The target was a MoaD/ThiS family protein from Methanomicrobiaceae, possibly a single domain of it.

Target sequence: MPGLRPSACDDGGDQSMKIHIRAFARFREDFGERTDLTVPDACTLPDALRELTALKGHPETLFDDDGAVKDFVLVMVGGERLAPEDRHARLLAEGDEIVIYPPVSGG

The site combined strand residues (including R22, F24, R34, M76, E97 and Y101), helical R28 and E29, and loops including the C-terminal tail. The binder was a 116-residue nanobody whose initial placement on the target was uncertain.

Starting sequence: QVQLVESGGGLVQPGGRLRLSCAASGFTSPILIAQWYRQSPGTERELVAAIILAFGFTDYGDSVKGRFTISRDNAKTTVYLEMNSLKPEDTATYYCSAHVKGIDYWGRGTQVTVSS

A model of the two together, with the target as the first chain:
Amino acid sequence: MPGLRPSACDDGGDQSMKIHIRAFARFREDFGERTDLTVPDACTLPDALRELTALKGHPETLFDDDGAVKDFVLVMVGGERLAPEDRHARLLAEGDEIVIYPPVSGG
Amino acid sequence: QVQLVESGGGLVQPGGRLRLSCAASGFTSPILIAQWYRQSPGTERELVAAIILAFGFTDYGDSVKGRFTISRDNAKTTVYLEMNSLKPEDTATYYCSAHVKGIDYWGRGTQVTVSS
């Protein structure tokens, strides 16, 4: 009930790693061009993005009503595009770079 | 061996224009993201423009939106920065950067000086 757990990635002080998030276009305006996060070793991609929105706001920009990363957001990790079905279980590693770009609208 | 070489810098009057080029060579994998950064003495390096080559999506720093355009040739081996309506605050060393499989590569930079 109280807000004691701001994000799943806040928990790993001694067993943590650095990751990097780069945001483009309108995401750059909402989240900043580059954000460095210190996250637990077991942090997944969605958890890292949840931490980003906890720091910068705008969770509805990245997450749908079910709490999943929106399918049409472009997500790359380590230079590879990550399809929506592969996101929920993707564990991050030390030094990983996550790139996010908003969906291309149809006109 | 991989190399990024910037060219096209120089001295220009306020309101002028320049076109910077960044020639990429030696890459065995496709460049995913190309960028232009700039740095003036005593300041931090700042993003000027970026392009995601596979999709053609572009992004610009706030101070250059509407004045600068990033583009690429058909072979995706040269990235350009068209700079219009140049101002004295655009004076900087401009660096090309290429993101390839999680690794950033940097050129040596080209000087742009805007002075009356």

All structures and outcomes were computed, and none was measured. Residues were numbered sequentially along each chain, without an antibody numbering scheme. Each design was made from, and compared with, the best design so far, termed the template.

## Design 1: A50S

With A50S in CDR2, predicted association was on par with the template. Binder S50 only grazed target F24, suggesting that the added hydroxyl was tolerated but contributed little. The swap was not kept.

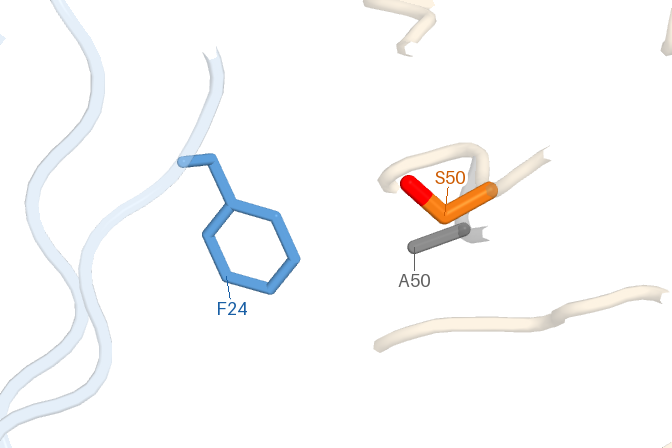
A50S near target F24, with the old side chain gray, the new one orange and target residues blue, as in all close-ups. Here and below, any dashes link polar atoms that lie close in one sampled model; the text follows the consensus of the predictions, so the two can differ.

## Design 2: I33N/F57Y

The I33N/F57Y variant ranked below the template for predicted binding. Both swaps added polarity, in CDR1 and CDR2 respectively. Neither variant nor template was placed reliably, so contacts could not explain the decline or assign it to either swap.

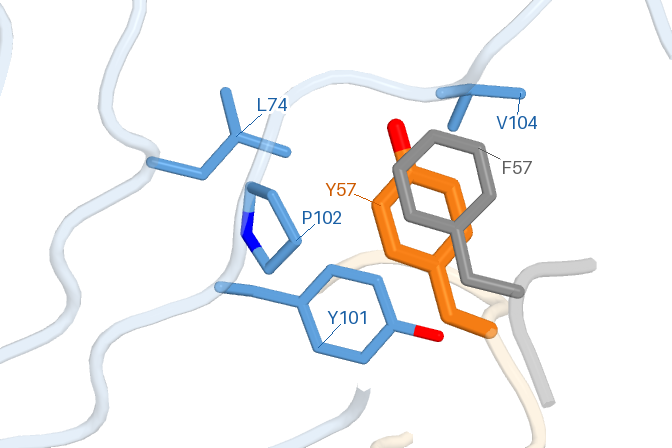
F57Y with target L74, Y101, P102 and V104.

## Design 3: L32M

For the L32M variant, computed affinity improved. The binder now had a defined placement, with M32 in CDR1 resting against target M76 and G79. Methionine's flexible, unbranched chain may have fitted this surface better than leucine. This design became the template.

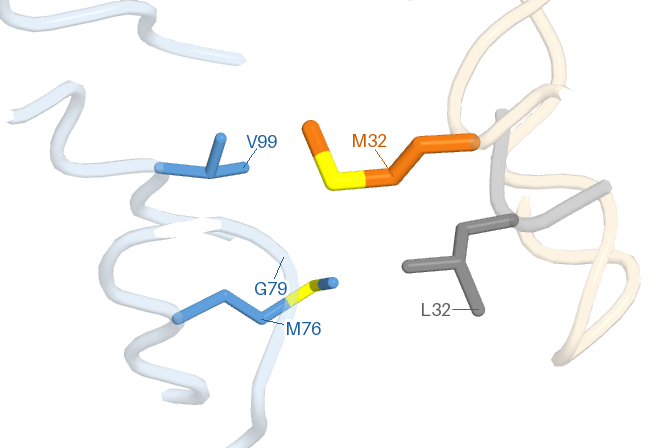
L32M with target M76, G79 and V99.

## Design 4: D59V

Introducing D59V impaired predicted binding. In the template, D59 in CDR2 lay against target F24 and A25, hydrogen-bonded to the A25 backbone and formed a salt bridge with R28. Valine could supply neither polar interaction, which probably explained why the placement became uncertain.

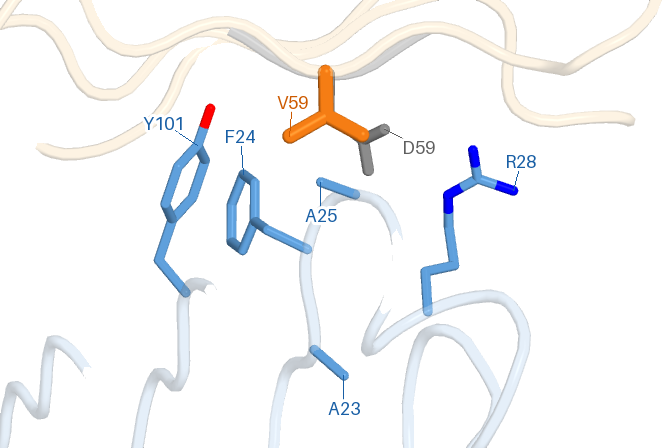
D59V, with the variant overlaid on the template's pose, beside target A23, F24, A25, R28 and Y101.

## Design 5: A50L

In the model, A50L left the binder much worse at binding. Binder A50 had sat against target F24, whereas the leucine variant found no reliable placement. Given the tolerance for serine, the likely cause was too little room for a large side chain.

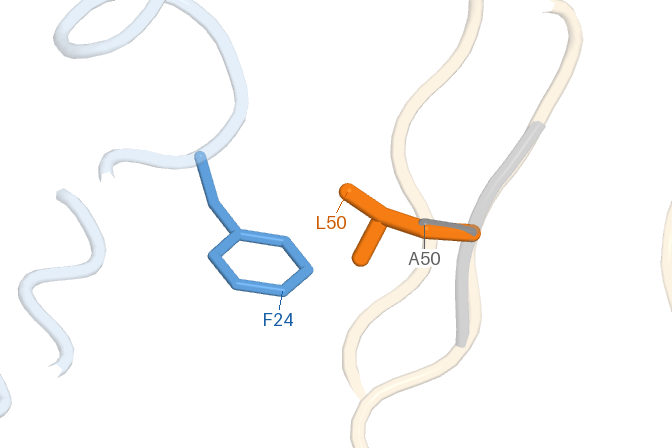
A50L, with the variant overlaid on the template's pose, beside target F24.

## Design 6: Q35N/D59Y

Q35N/D59Y gave what was likely a poorer binder than the template, and its placement was unresolved. Binder Q35 in CDR1 had hydrogen-bonded to target R22, which the shorter asparagine might not reach. Tyrosine removed the charge that paired D59 with target R28. The two effects could not be separated.

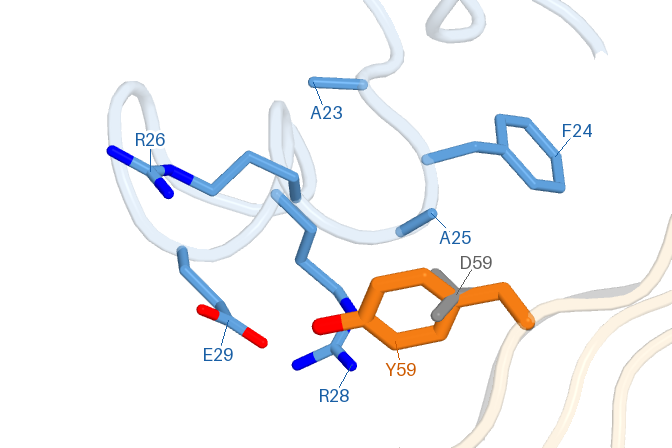
D59Y, with the variant overlaid on the template's pose, beside target A23, F24, A25, R26, R28 and E29.

## Design 7: Q35R

With Q35R, predicted association was strongly disfavored relative to the template. The neutral amide that had hydrogen-bonded to target R22 gave way to a longer, positive side chain, and no dependable placement emerged. Repulsion from target R22 and R34 was a plausible cause.

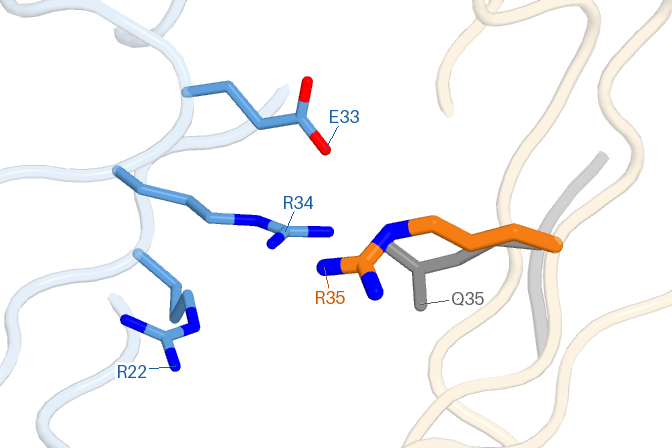
Q35R with target R22, E33 and R34.

## Design 8: F55I

The F55I variant ranked far above the template for predicted binding. In CDR2, F55 had contacted target M76, whereas I55 lay against Y101. Binder I52 also gained Y101, while F57 exchanged target L74 for F24 and P102, and the backbone hydrogen bond from binder T58 to Y101 was lost. Removing the bulky ring apparently let the loop settle more favorably. This design became the template.

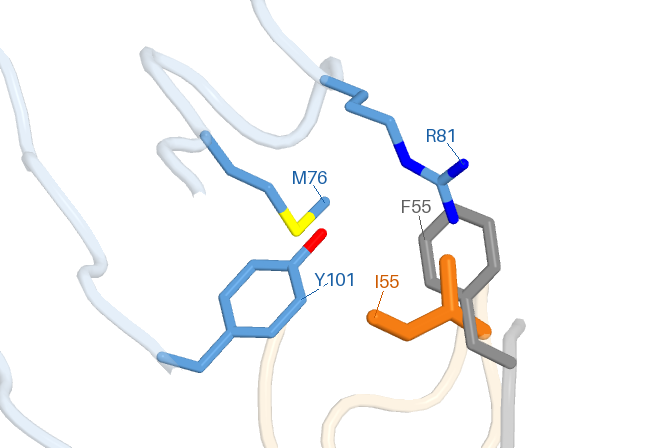
F55I with target M76, R81 and Y101.

## Design 9: K101R/G102L

For the K101R/G102L variant, computed affinity rose. In CDR3, K101 had only brushed target E97, and R101 made no consistent contact. G102 had formed a backbone hydrogen bond to E97, whereas L102 lay against target H20, G95 and E97. Binder A50 lost its packing against target F24. The added leucine surface offered a possible explanation, but neither swap was tested alone. Both passed into the new template.

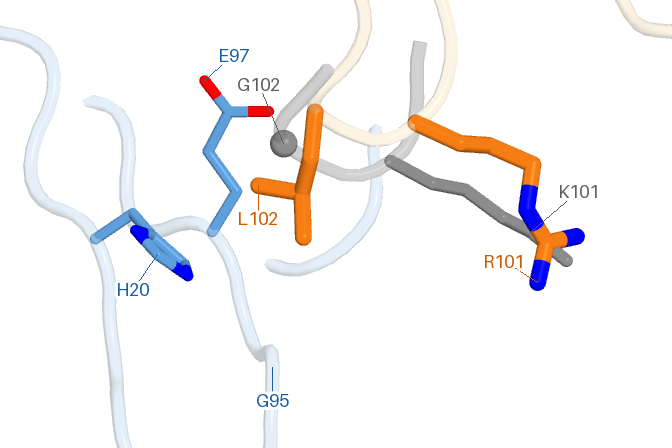
K101R/G102L with target H20, G95 and E97.

## Design 10: I52M

Introducing I52M severely impaired predicted binding. In CDR2, I52 had contacted target F24, M76 and Y101; methionine kept the latter two but traded F24 for L74. Binder F57 likewise left F24 for L74, I55 lost target Y101, and Y37 lost its hydrogen bond to target R34. Isoleucine's branched shape may have held CDR2 in register.

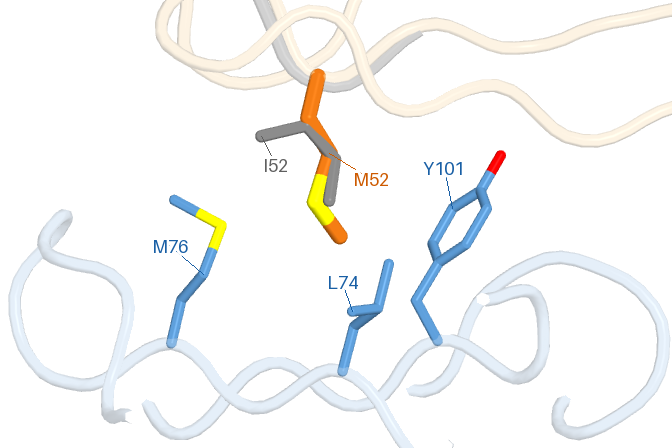
I52M, with the template overlaid on the new pose, beside target L74, M76 and Y101.

## Design 11: Q35R/F57V

In the model, Q35R/F57V left the binder far worse at binding. Binder R35 exchanged the hydrogen bond to target R22 for a salt bridge with E33, but lay close to the like charge of R34. Binder F57 had spanned target F24, A25, Y101, P102, V104 and S105, of which valine retained only Y101. Both swaps could have contributed, although Q35R alone had been very unfavorable in an earlier template.

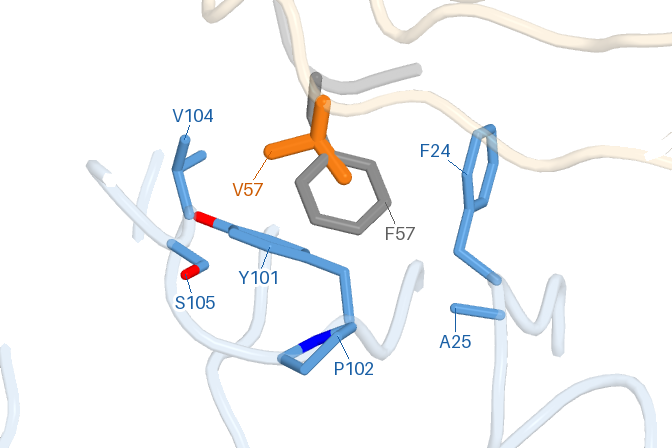
F57V with target F24, A25, Y101, P102, V104 and S105.

## Design 12: D104Y

D104Y in CDR3 likely produced a weaker binder than the template. Aspartate had formed a salt bridge with target R34, while tyrosine hydrogen-bonded to that arginine and lay against it. These neutral contacts apparently did not make up for the charge pair.

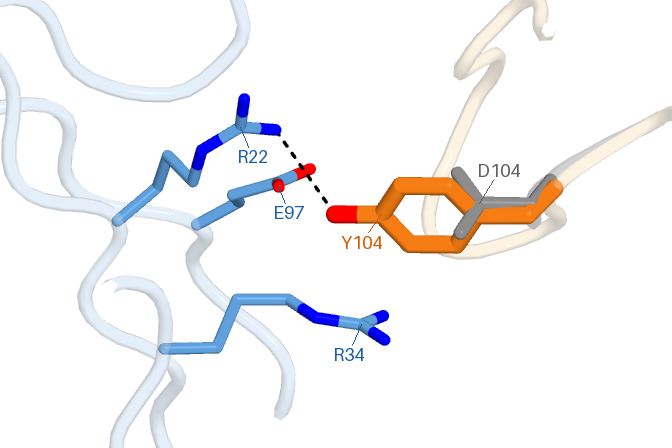
D104Y with target R22, R34 and E97.

## Design 13: F57M

With F57M, predicted association was disfavored relative to the template. Methionine kept target Y101 and V104 and gained L74, but lost F24, A25, P102 and S105. Binder I55 also moved from target Y101 to L74. A flexible chain seemed unable to cover the patch that the flat ring had filled.

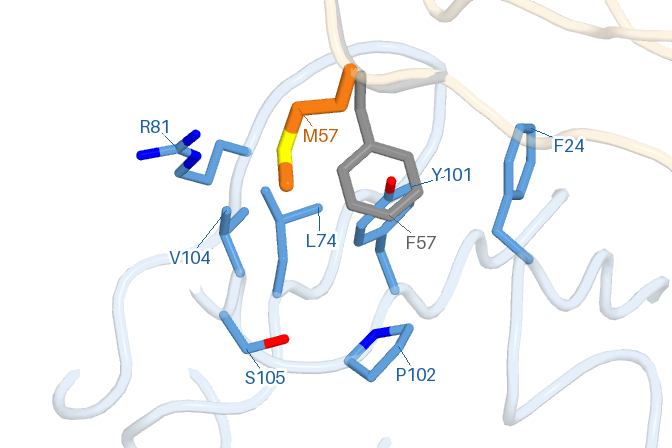
F57M with target F24, L74, R81, Y101, P102, V104 and S105.

## Design 14: A50V

The A50V variant ranked below the template for predicted binding. Binder A50 had made only glancing contact with target R22 and F24, whereas valine met Y101 in a shifted pose. The hydrogen bonds from binder Q35 to target R22 and from binder Y37 to target E33 were lost. As with leucine, extra bulk probably disturbed a close fit.

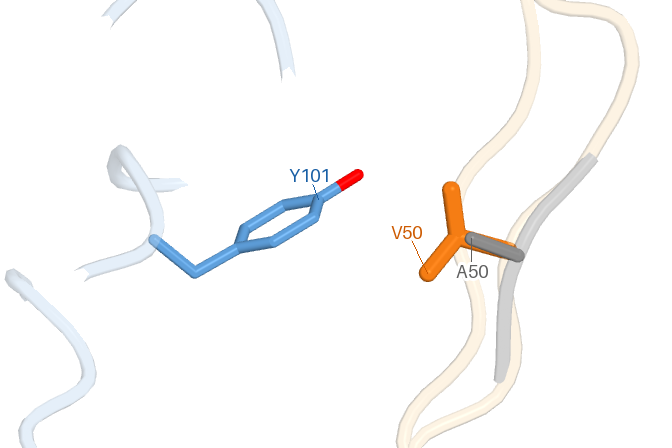
A50V, with the template overlaid on the new pose, beside target Y101.

## Design 15: D59T

For the D59T variant, computed affinity fell sharply. Threonine still touched target A25 and formed hydrogen bonds with Y101, but lost the R28 salt bridge and the bond to the A25 backbone. The pose shifted, and binder Q35 and Y37 lost their hydrogen bonds to target R22 and E33. Together with the valine and tyrosine variants, this suggested that the carboxylate anchored the binder.

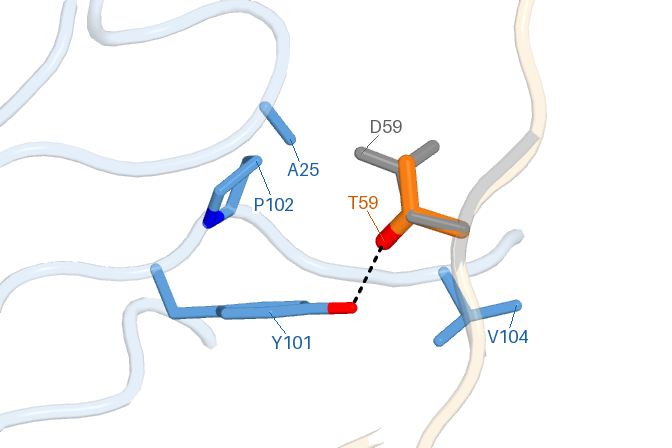
D59T, with the template overlaid on the new pose, beside target A25, Y101, P102 and V104.

## Design 16: I55L/L102R

Introducing I55L/L102R greatly impaired predicted binding. Binder I55 had contacted target R81 and Y101, whereas L55 lay against L74, and binder F57 lost target F24 and P102. Binder R102 kept leucine's contacts with target G95 and E97 and hydrogen-bonded to H20 and the G95 backbone. The CDR2 rearrangement may have outweighed these bonds, but neither swap was isolated.

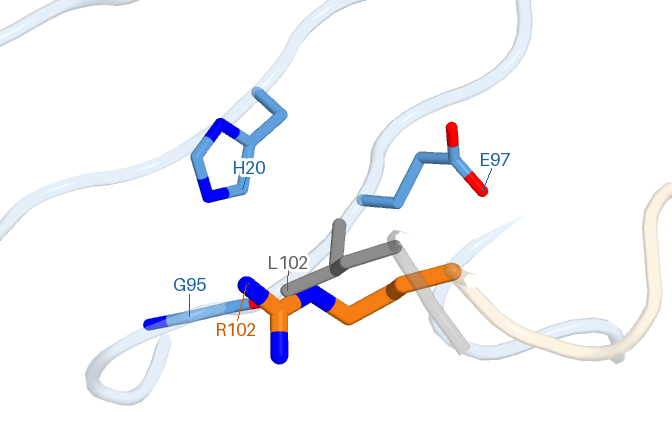
L102R with target H20, G95 and E97.

## Design 17: I55Q

In the model, I55Q left the binder about as good at binding as the template. Glutamine kept target R81 but lost Y101, and the pose shifted. Binder M32 gained target M76 and V99, and Q35 gained F24, while hydrogen bonds to target R22 and E33 were lost. The contacts did not readily explain why this shift was tolerated when others were not. The swap was not kept.

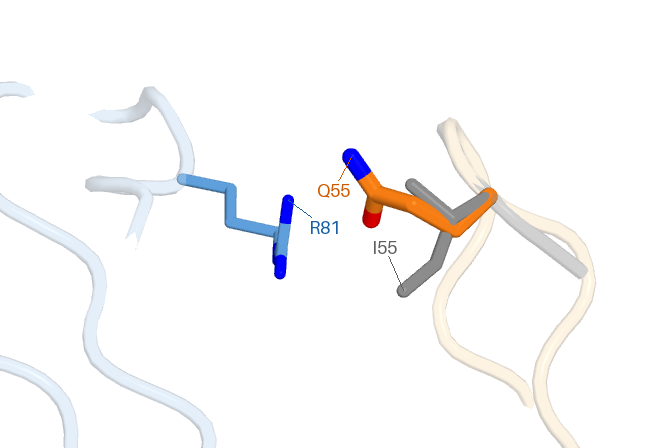
I55Q, with the template overlaid on the new pose, beside target R81.

## Final design

The best design carried L32M/F55I/K101R/G102L. It ranked far above the start for predicted binding, and its interface was modelled with confidence.

Final sequence: QVQLVESGGGLVQPGGRLRLSCAASGFTSPIMIAQWYRQSPGTERELVAAIILAIGFTDYGDSVKGRFTISRDNAKTTVYLEMNSLKPEDTATYYCSAHVRLIDYWGRGTQVTVSS

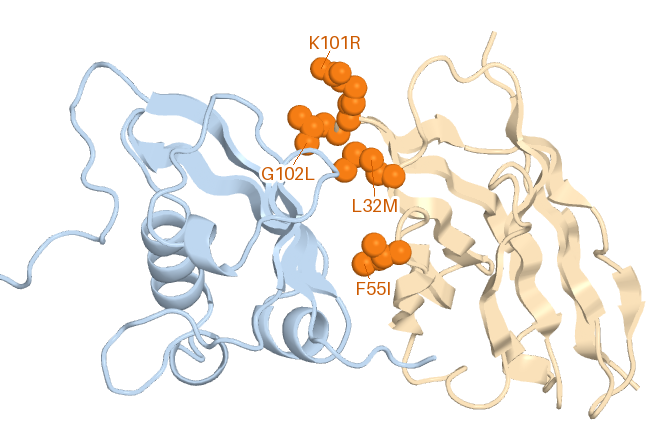
The final complex, with the target pale blue, the binder pale orange and side chains differing from the start as orange spheres.

## What the predictions favored

The predictions favored a hydrophobic CDR2 core against target F24 and Y101, with branched isoleucine at binder position 52 and phenylalanine at 57, its ring extending toward the target's tail. Position 50 was best kept small, as alanine or serine. At 55, isoleucine was much preferred to phenylalanine, although glutamine's parity showed that hydrophobicity was not essential. Methionine was favored over leucine at 32, beside target G79, and L102 against target H20, G95 and E97 was supported only jointly with R101.

Around this core, the target's arginines favored acidic or neutral polar partners: binder D59 for R28, D104 for R34 and Q35 for R22. Binder Y37 and H99 also hydrogen-bonded to the target, and K65 paired with target E29, but these positions were not varied.

The changes to avoid, according to the predictions, were loss of charge at 59 or 104, arginine at 35, bulk at 50 and methionine at 52 or 57. Several disfavored designs drew CDR2 away from target F24 toward L74, and new hydrogen bonds did not guarantee better predicted binding.